# Mutating a nanobody against a bacterial DUF2283 protein

A histidine, the only one in the target sequence, sat in a site made of β-strands and loops, among threonines, acidic residues and small hydrophobic patches. The target was a bacterial DUF2283 domain-containing protein, possibly one domain of it, and the binder a 126-residue nanobody. Every structure and every shift in binding came from computation, not experiment.

Target sequence: MKISYDAEVDALSITFRETTVTTQHLAEGIAADYDAEGQLAGIEILDAVKRFGGQETLRQVIIEGIGLSVTNENMTNVEKTTA

Starting nanobody: QVQLVESGGGSVQAGGSLRLSCAASGNISSIKYMGWFRQAPGKEREGVAALKTSNGIAYYADSVKGRFTVSLDNAKNTVYLQMNSLKPEDTALYYCAAFVRPLAPSSLYPELVKYWGQGTQVTVSA

A model of the two together, with the target as the first chain:
Amino acid sequence: MKISYDAEVDALSITFRETTVTTQHLAEGIAADYDAEGQLAGIEILDAVKRFGGQETLRQVIIEGIGLSVTNENMTNVEKTTA
Amino acid sequence: QVQLVESGGGSVQAGGSLRLSCAASGNISSIKYMGWFRQAPGKEREGVAALKTSNGIAYYADSVKGRFTVSLDNAKNTVYLQMNSLKPEDTALYYCAAFVRPLAPSSLYPELVKYWGQGTQVTVSA
């Protein structure tokens, strides 16, 4: 999974898999990319910092519960693992 | 520093096909994505299709899925739009577009386009 931010155009993207996609607009400035099987391959957000009300959301990334069986990744809302 | 020249527009009856071409010149090494937008009278410019120049991965608007194909000839720096099963709703001025930003995978937003062509008219009659 790749998370990318373009500060010049204020665009945030999340790419789950790089493949040929059909893009659907979900709302103004928010789009989803679907592969040939209809599975989600990406999400794109224009005016990202503007929508968030500032850059605070981009200063820290907290990752919880993804691919994990074992560890706490940060100090906030972290699920303890027992593996 | 990039010039885009479209060709291949014209008139066709519904169900027909057209192939658009867009030749890029100038600082073409900076181009990361190339594609097509269109604008019908009284409507906003909307994305149609684009591809990533490094690997050919393509992005399509839902309205053209299965009917249009975007492709690239790297040797000629030319992007094509093959338009099949054309509908009157496809009638528009079609613009070639180039993106120079490596972090903008949604090639279908006009806000992300750096260079525009002058457009080529496609007219589909019922």

Numbering ran sequentially along each chain, not by an antibody scheme. Initially, binder Ala58 and Tyr60 paired backbone to backbone with the target strand from Val21 to Thr23, while CDR3 reached from target Ser4 across to Leu46. Each step mutated the incumbent, the best nanobody so far.

## Step 1: T53L

Predicted affinity after T53L stood level with the incumbent's. Neither threonine nor leucine at this CDR2 position held a steady contact with the target. Elsewhere, binder Asn55 gained a hydrogen bond to target Glu18, and binder Leu112 lost target Leu46. Thr53 stayed.

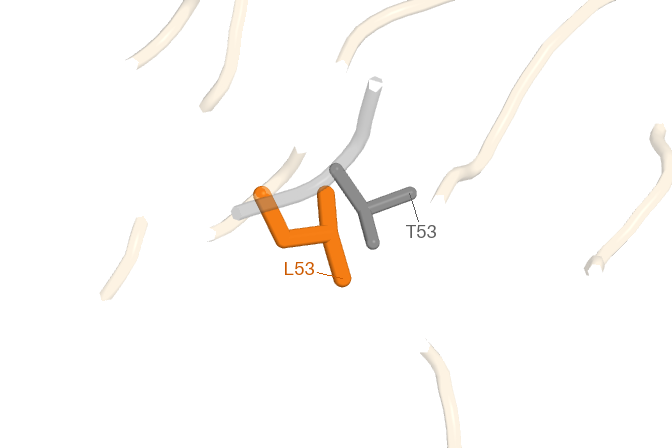
T53L, with the old side chain gray and the new one orange; target residues, blue in these close-ups, were too distant to draw. These views use one predicted model apiece and draw its polar contacts as dashes; the description keeps to bonds found in a majority of the models.

## Step 2: L112E

The call for L112E was a fall in predicted binding. In CDR3, Leu112 had rested against target Val9 and Leu46. The variant could not be placed reliably, but a carboxylate probably suited those hydrophobic neighbours poorly. Leucine was retained.

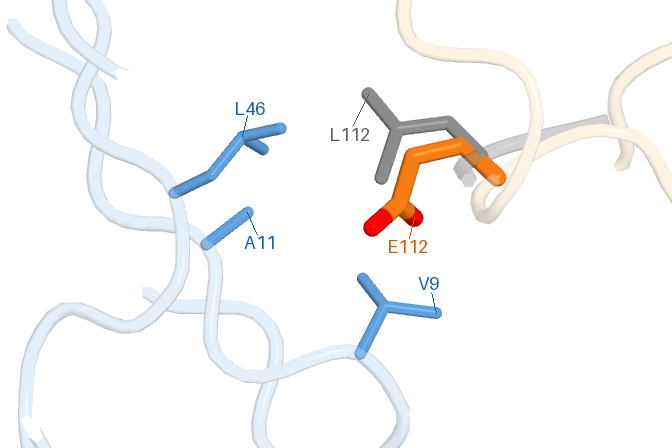
L112E laid onto the earlier pose, with target Val9, Ala11 and Leu46.

## Step 3: L103F

Given L103F, the nanobody was expected to bind about as before. CDR3 Leu103 had packed against target Ser4 and Asp6, whereas phenylalanine kept only Ser4. The larger ring apparently found nothing extra on this polar surface and was not adopted.

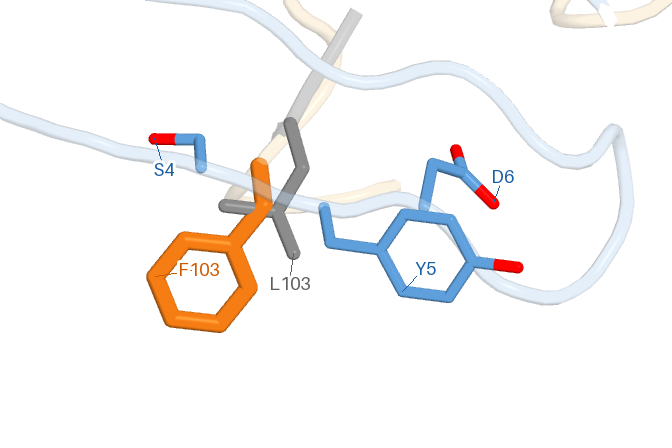
L103F beside target Ser4, Tyr5 and Asp6.

## Step 4: R101L

Computed affinity after R101L matched the incumbent's. Arg101, in CDR3, had formed salt bridges with target Asp6 and Glu8. The leucine variant's pose was uncertain, but the tie suggested that the charge pairing added little, perhaps because water competed for it. Arginine remained.

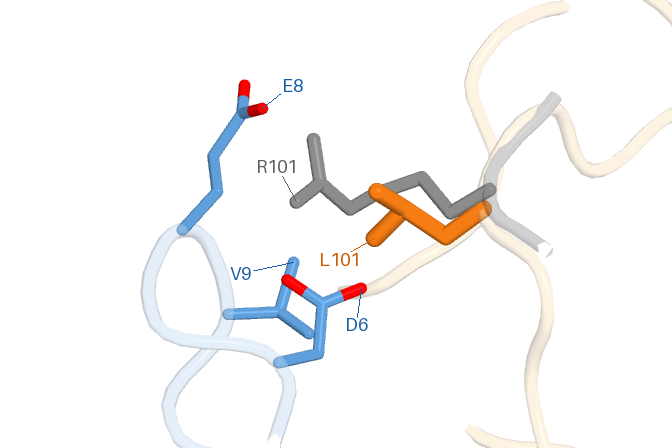
R101L laid onto the earlier pose, with target Asp6, Glu8 and Val9.

## Step 5: A58T + Y109R

For A58T + Y109R, predicted binding was down. CDR2 Ala58 had hydrogen-bonded through its backbone to target Thr20 and Val21. CDR3 Tyr109 had lain against target His25, Gly29, Ala31 and Leu46, hydrogen-bonding to the backbone of Ile30 and Ala31. No dependable pose emerged. Arginine may have suited that largely nonpolar patch badly, but the mutations could not be separated, and both were dropped.

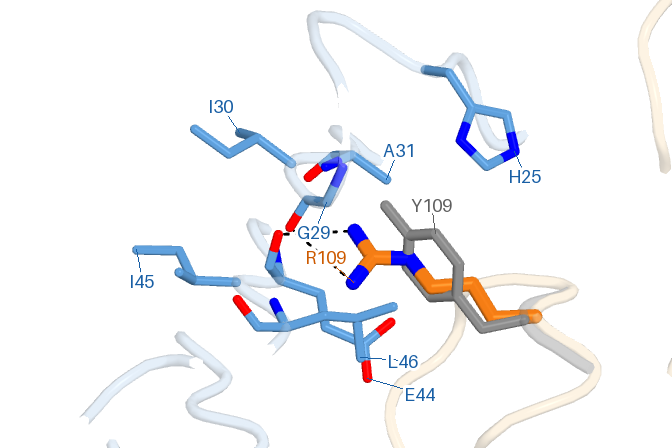
Y109R among target His25, Gly29, Ile30, Ala31 and Leu46.

## Step 6: I57K + A104H

With I57K + A104H, the nanobody was expected to bind worse. CDR2 Ile57 had leaned on target Glu18 and Thr19, while CDR3 Ala104 had no stable partner. The binding geometry was unresolved, so lost packing and added bulk both remained possible causes. Neither mutation was kept.

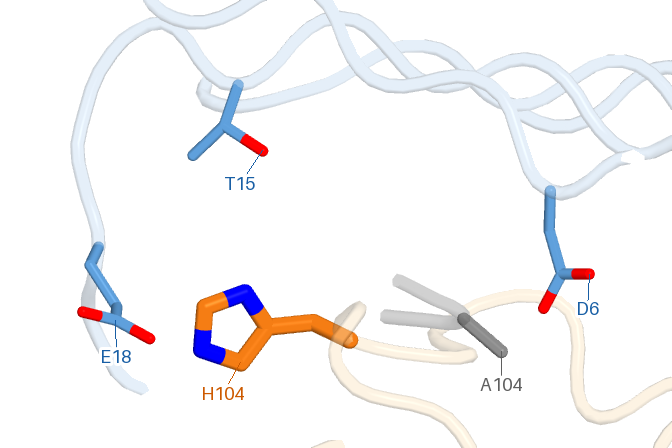
A104H laid onto the earlier pose, with target Asp6, Thr15 and Glu18.

## Step 7: S107A

Modelled affinity after S107A rose above the incumbent's. Neither residue at this CDR3 position touched the target consistently. Binder Pro105 gained packing on target Ala11, while binder Arg101 lost its packing on target Asp6. These shifts did not clearly explain the gain, though the loop may have settled differently. The variant became the incumbent.

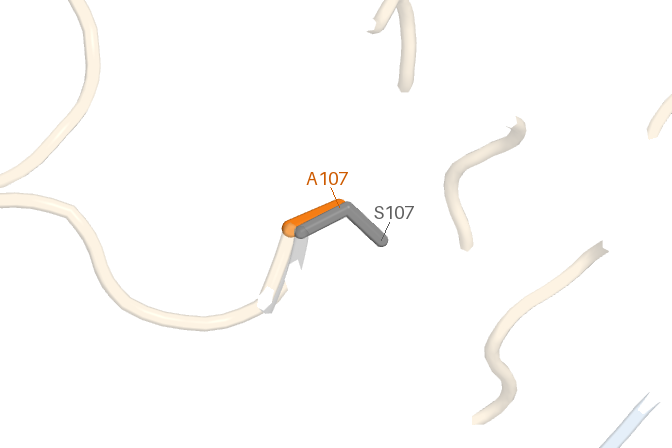
S107A, with no target residue near enough to draw.

## Step 8: K52Y

The prediction for K52Y was weaker binding. CDR2 Lys52, originally salt-bridged to target Glu18, only grazed it in this incumbent. Tyrosine gave no trustworthy pose; losing a positive charge near the glutamate was one possible cause. Lysine stayed.

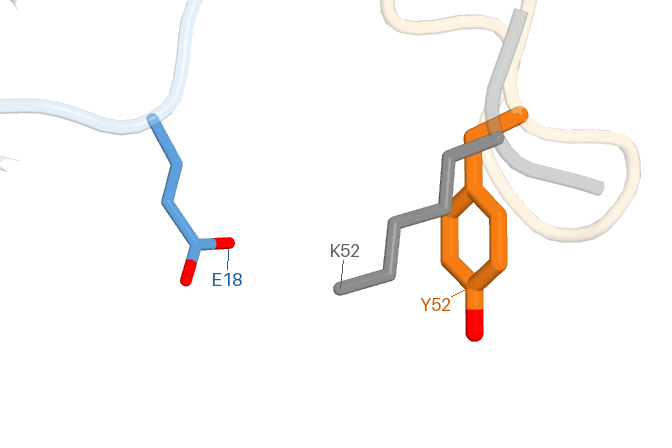
K52Y beside target Glu18.

## Step 9: Y109F

Given Y109F, the nanobody was expected to bind better. Removing the hydroxyl cost the hydrogen bonds to the target backbone, but the ring kept target His25, Gly29, Ala31 and Leu46 and now packed on Ile30. Binder Glu111 also reached target Leu46. The patch seemed to reward ring packing more than hydrogen bonding, and Phe109 was carried forward.

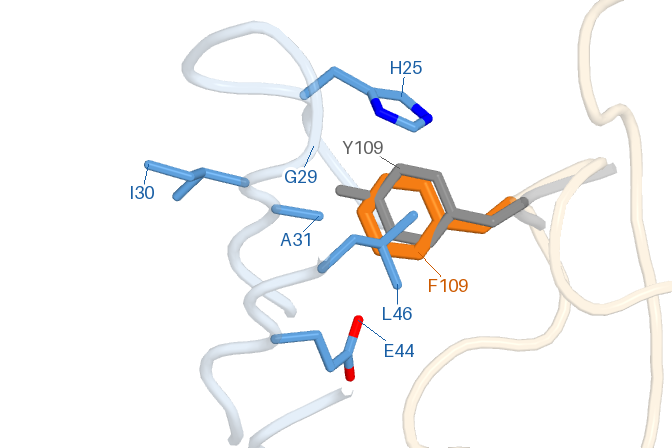
Y109F among target His25, Gly29, Ile30, Ala31 and Leu46.

## Step 10: F109S

Predicted affinity after F109S fell far below the incumbent's. Phe109 had spanned the target from His25 across Gly29, Ile30 and Ala31 to Leu46. The variant had no reliable pose, and serine was presumably too small to cover that surface. It was rejected.

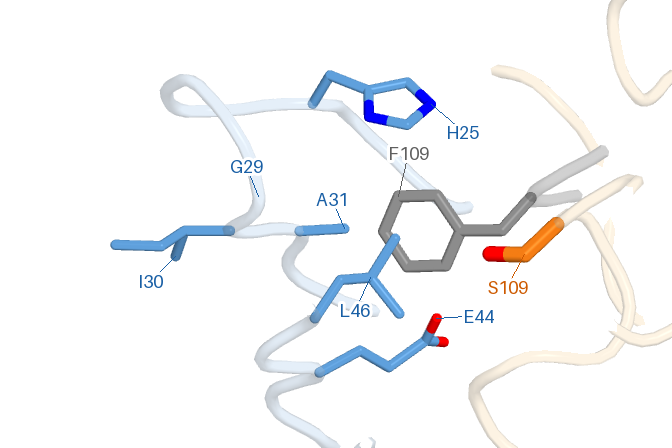
F109S with target His25, Gly29, Ile30, Ala31 and Leu46.

## Step 11: F109D

The call for F109D was a steep drop in predicted binding. The ring's contacts were again at stake, and placement was again uncertain. Aspartate probably combined lost packing with the cost of bringing a charge against nonpolar target residues. Phenylalanine stayed.

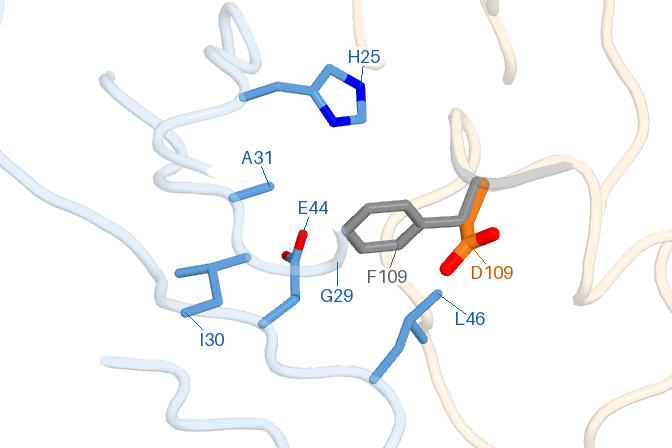
F109D laid onto the earlier pose, with target His25, Ile30, Ala31 and Leu46.

## Step 12: R101Y

With R101Y, the nanobody was expected to bind far better. The salt bridges to target Asp6 and Glu8 gave way to packing on Glu8 and Val9. Binder Leu103 gained contact with target Tyr5 and Asp6, including a backbone hydrogen bond to Asp6. Binder Pro105, Ser106 and Leu108 lost packing on target Ala11, Glu44 and Thr23, respectively. Since leucine at 101 had only tied, a broad ring seemed to matter more than removal of the charge. Tyr101 joined the incumbent.

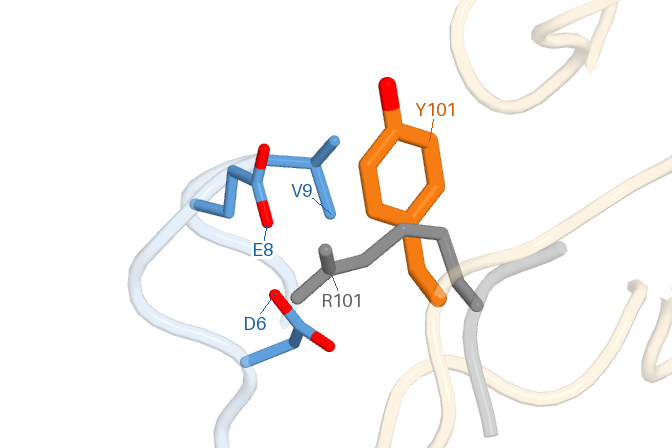
R101Y beside target Asp6, Glu8 and Val9.

## Step 13: A107Y

Computed affinity after A107Y stood far below the incumbent's. By then, Ala107 packed on target Glu44 and made a backbone hydrogen bond to target His25. Tyrosine lost that bond and only brushed Glu44, although binder Leu108 regained target Thr23. The ring was probably too bulky to let the loop sit close, and alanine was kept.

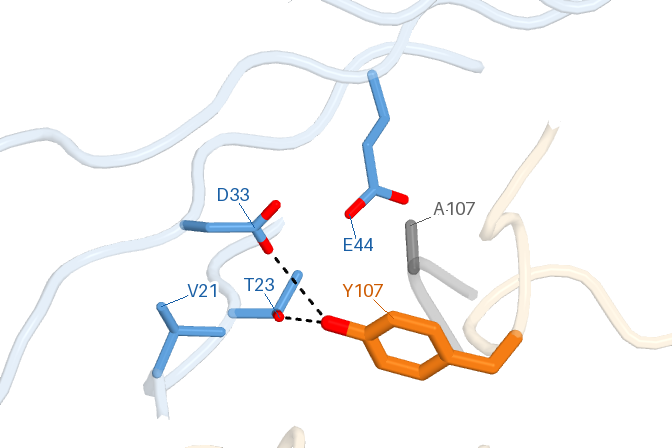
A107Y, with the old binder laid onto the new pose, near target Val21, Thr23, Asp33 and Glu44.

## Step 14: Y101N

For Y101N, predicted binding was down. Asparagine kept target Val9, touched Asp6 and hydrogen-bonded to Glu8 instead of packing on it. Binder Lys52 lost its salt bridge to target Glu18 and approached the like-charged target Lys2, while binder Asn55 bonded to Glu18. The new polar contacts apparently could not offset these losses. Tyr101 remained.

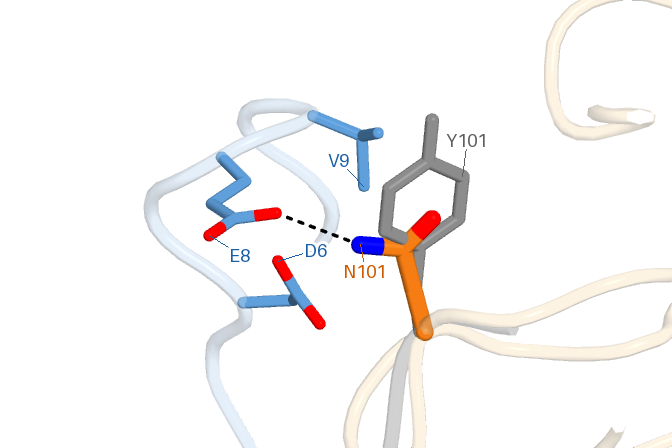
Y101N beside target Asp6, Glu8 and Val9.

## Step 15: P102R + A107L

Given P102R + A107L, the nanobody was expected to bind far worse. In CDR3, Pro102 had skimmed target Asp6, and arginine merely skimmed Asp6 and Lys2. Leu107 lost target His25 and Glu44, just grazing Thr23. Binder Ala58 and Leu103 lost backbone hydrogen bonds to target Thr20 and Asp6, respectively, despite some new packing elsewhere. Crowding at 107 would fit the tyrosine result, but losing the rigid proline could also have contributed. Both were discarded.

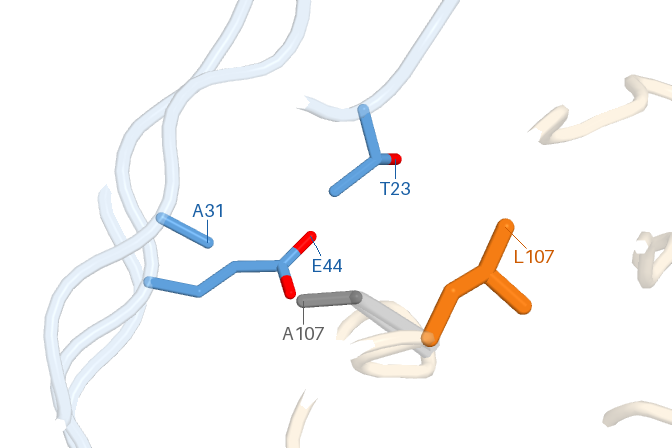
A107L near target Thr23, Ala31 and Glu44.

## Step 16: Y59F + S106P

Modelled affinity after Y59F + S106P exceeded the incumbent's. CDR2 Phe59 packed on target Val21 and Asp33, as tyrosine had. CDR3 Ser106 had only brushed target Glu44, and proline made no lasting contact. Binder Leu108 recovered target Thr23, while binder Leu103 lost its hydrogen bond to target Asp6. Proline may have stiffened the loop, but neither mutation was tested alone. Both were carried forward.

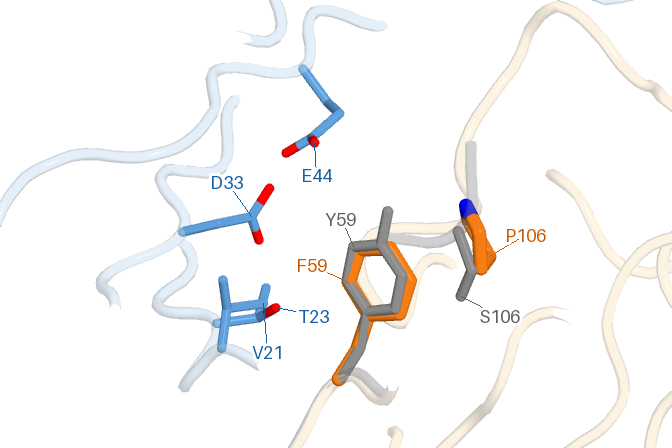
Y59F + S106P with target Val21, Thr23, Asp33 and Glu44.

## Step 17: F109G

The prediction for F109G was much weaker binding. Glycine left no side chain for the patch between target His25 and Leu46, and may also have loosened CDR3. No convincing pose was found, and the incumbent stood.

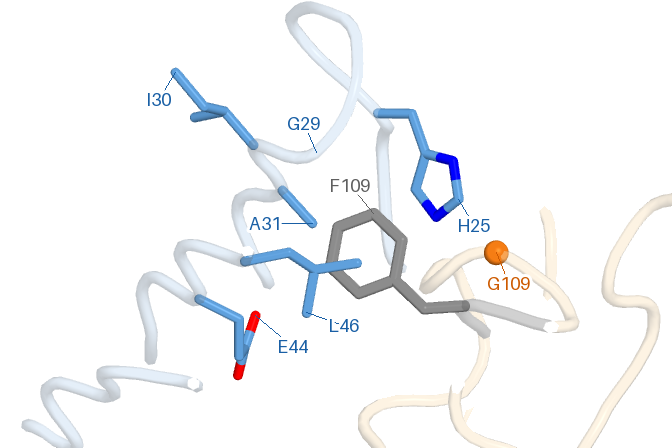
F109G laid onto the earlier pose, with target His25, Ile30, Ala31 and Leu46.

## Step 18: F109S

With F109S, now on the updated incumbent, the nanobody was again expected to bind far worse. The pose remained uncertain. The mutations adopted since step 10 apparently could not compensate for the ring's packing around target Ile30 and Ala31, so Phe109 stayed.

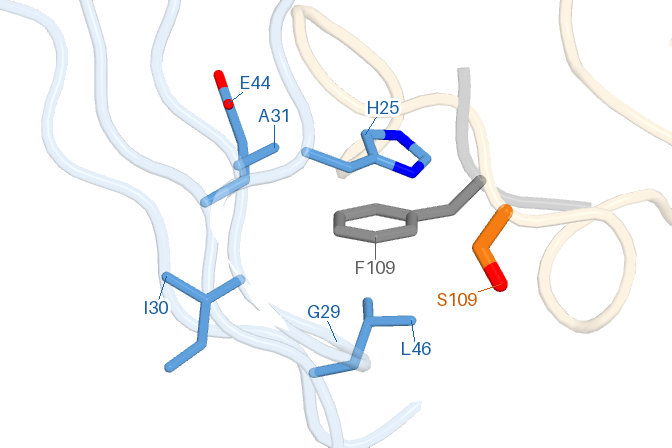
F109S laid onto the earlier pose, with target His25, Ile30, Ala31 and Leu46.

## The resulting nanobody

The best design came from step 16 and carried Y59F + R101Y + S106P + S107A + Y109F. It was predicted to bind far better than the start, with a confidently modelled interface.

Final nanobody: QVQLVESGGGSVQAGGSLRLSCAASGNISSIKYMGWFRQAPGKEREGVAALKTSNGIAFYADSVKGRFTVSLDNAKNTVYLQMNSLKPEDTALYYCAAFVYPLAPPALFPELVKYWGQGTQVTVSA

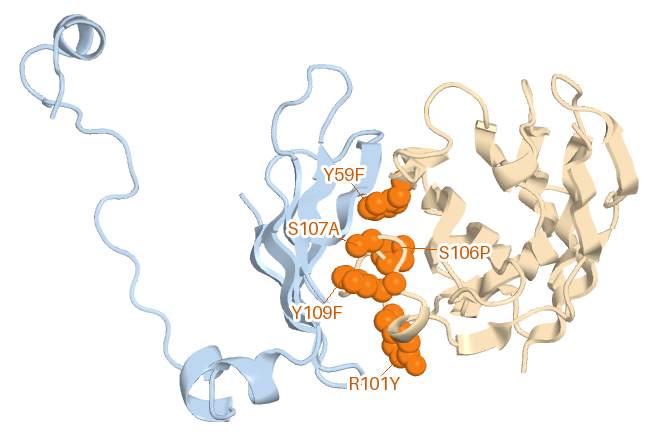
The whole final complex, with the target pale blue, the binder pale orange and side chains differing from the start as orange spheres.

## What the target wanted

The predictions favored two aromatic anchors in CDR3: phenylalanine at binder position 109, against target His25, Gly29, Ile30, Ala31 and Leu46, and tyrosine at 101, against target Glu8 and Val9. Between them, they favored a small alanine at 107, which held its backbone against target His25. Binder Leu112 supplied hydrophobic cover for target Val9 and Leu46.

The modelled interface also kept the backbone pairing of binder Ala58 and Tyr60 with the target strand from Val21 to Thr23, and binder Lys52 near target Glu18. Binder Phe59 and Pro106 were favored as a pair.

The predictions argued against small or charged residues at binder position 109, bulk at 107, asparagine in place of Tyr101, glutamate at 112 and tyrosine at 52. Although the site was acidic, they favored well-fitted rings over the salt bridges and hydrogen bonds those rings replaced.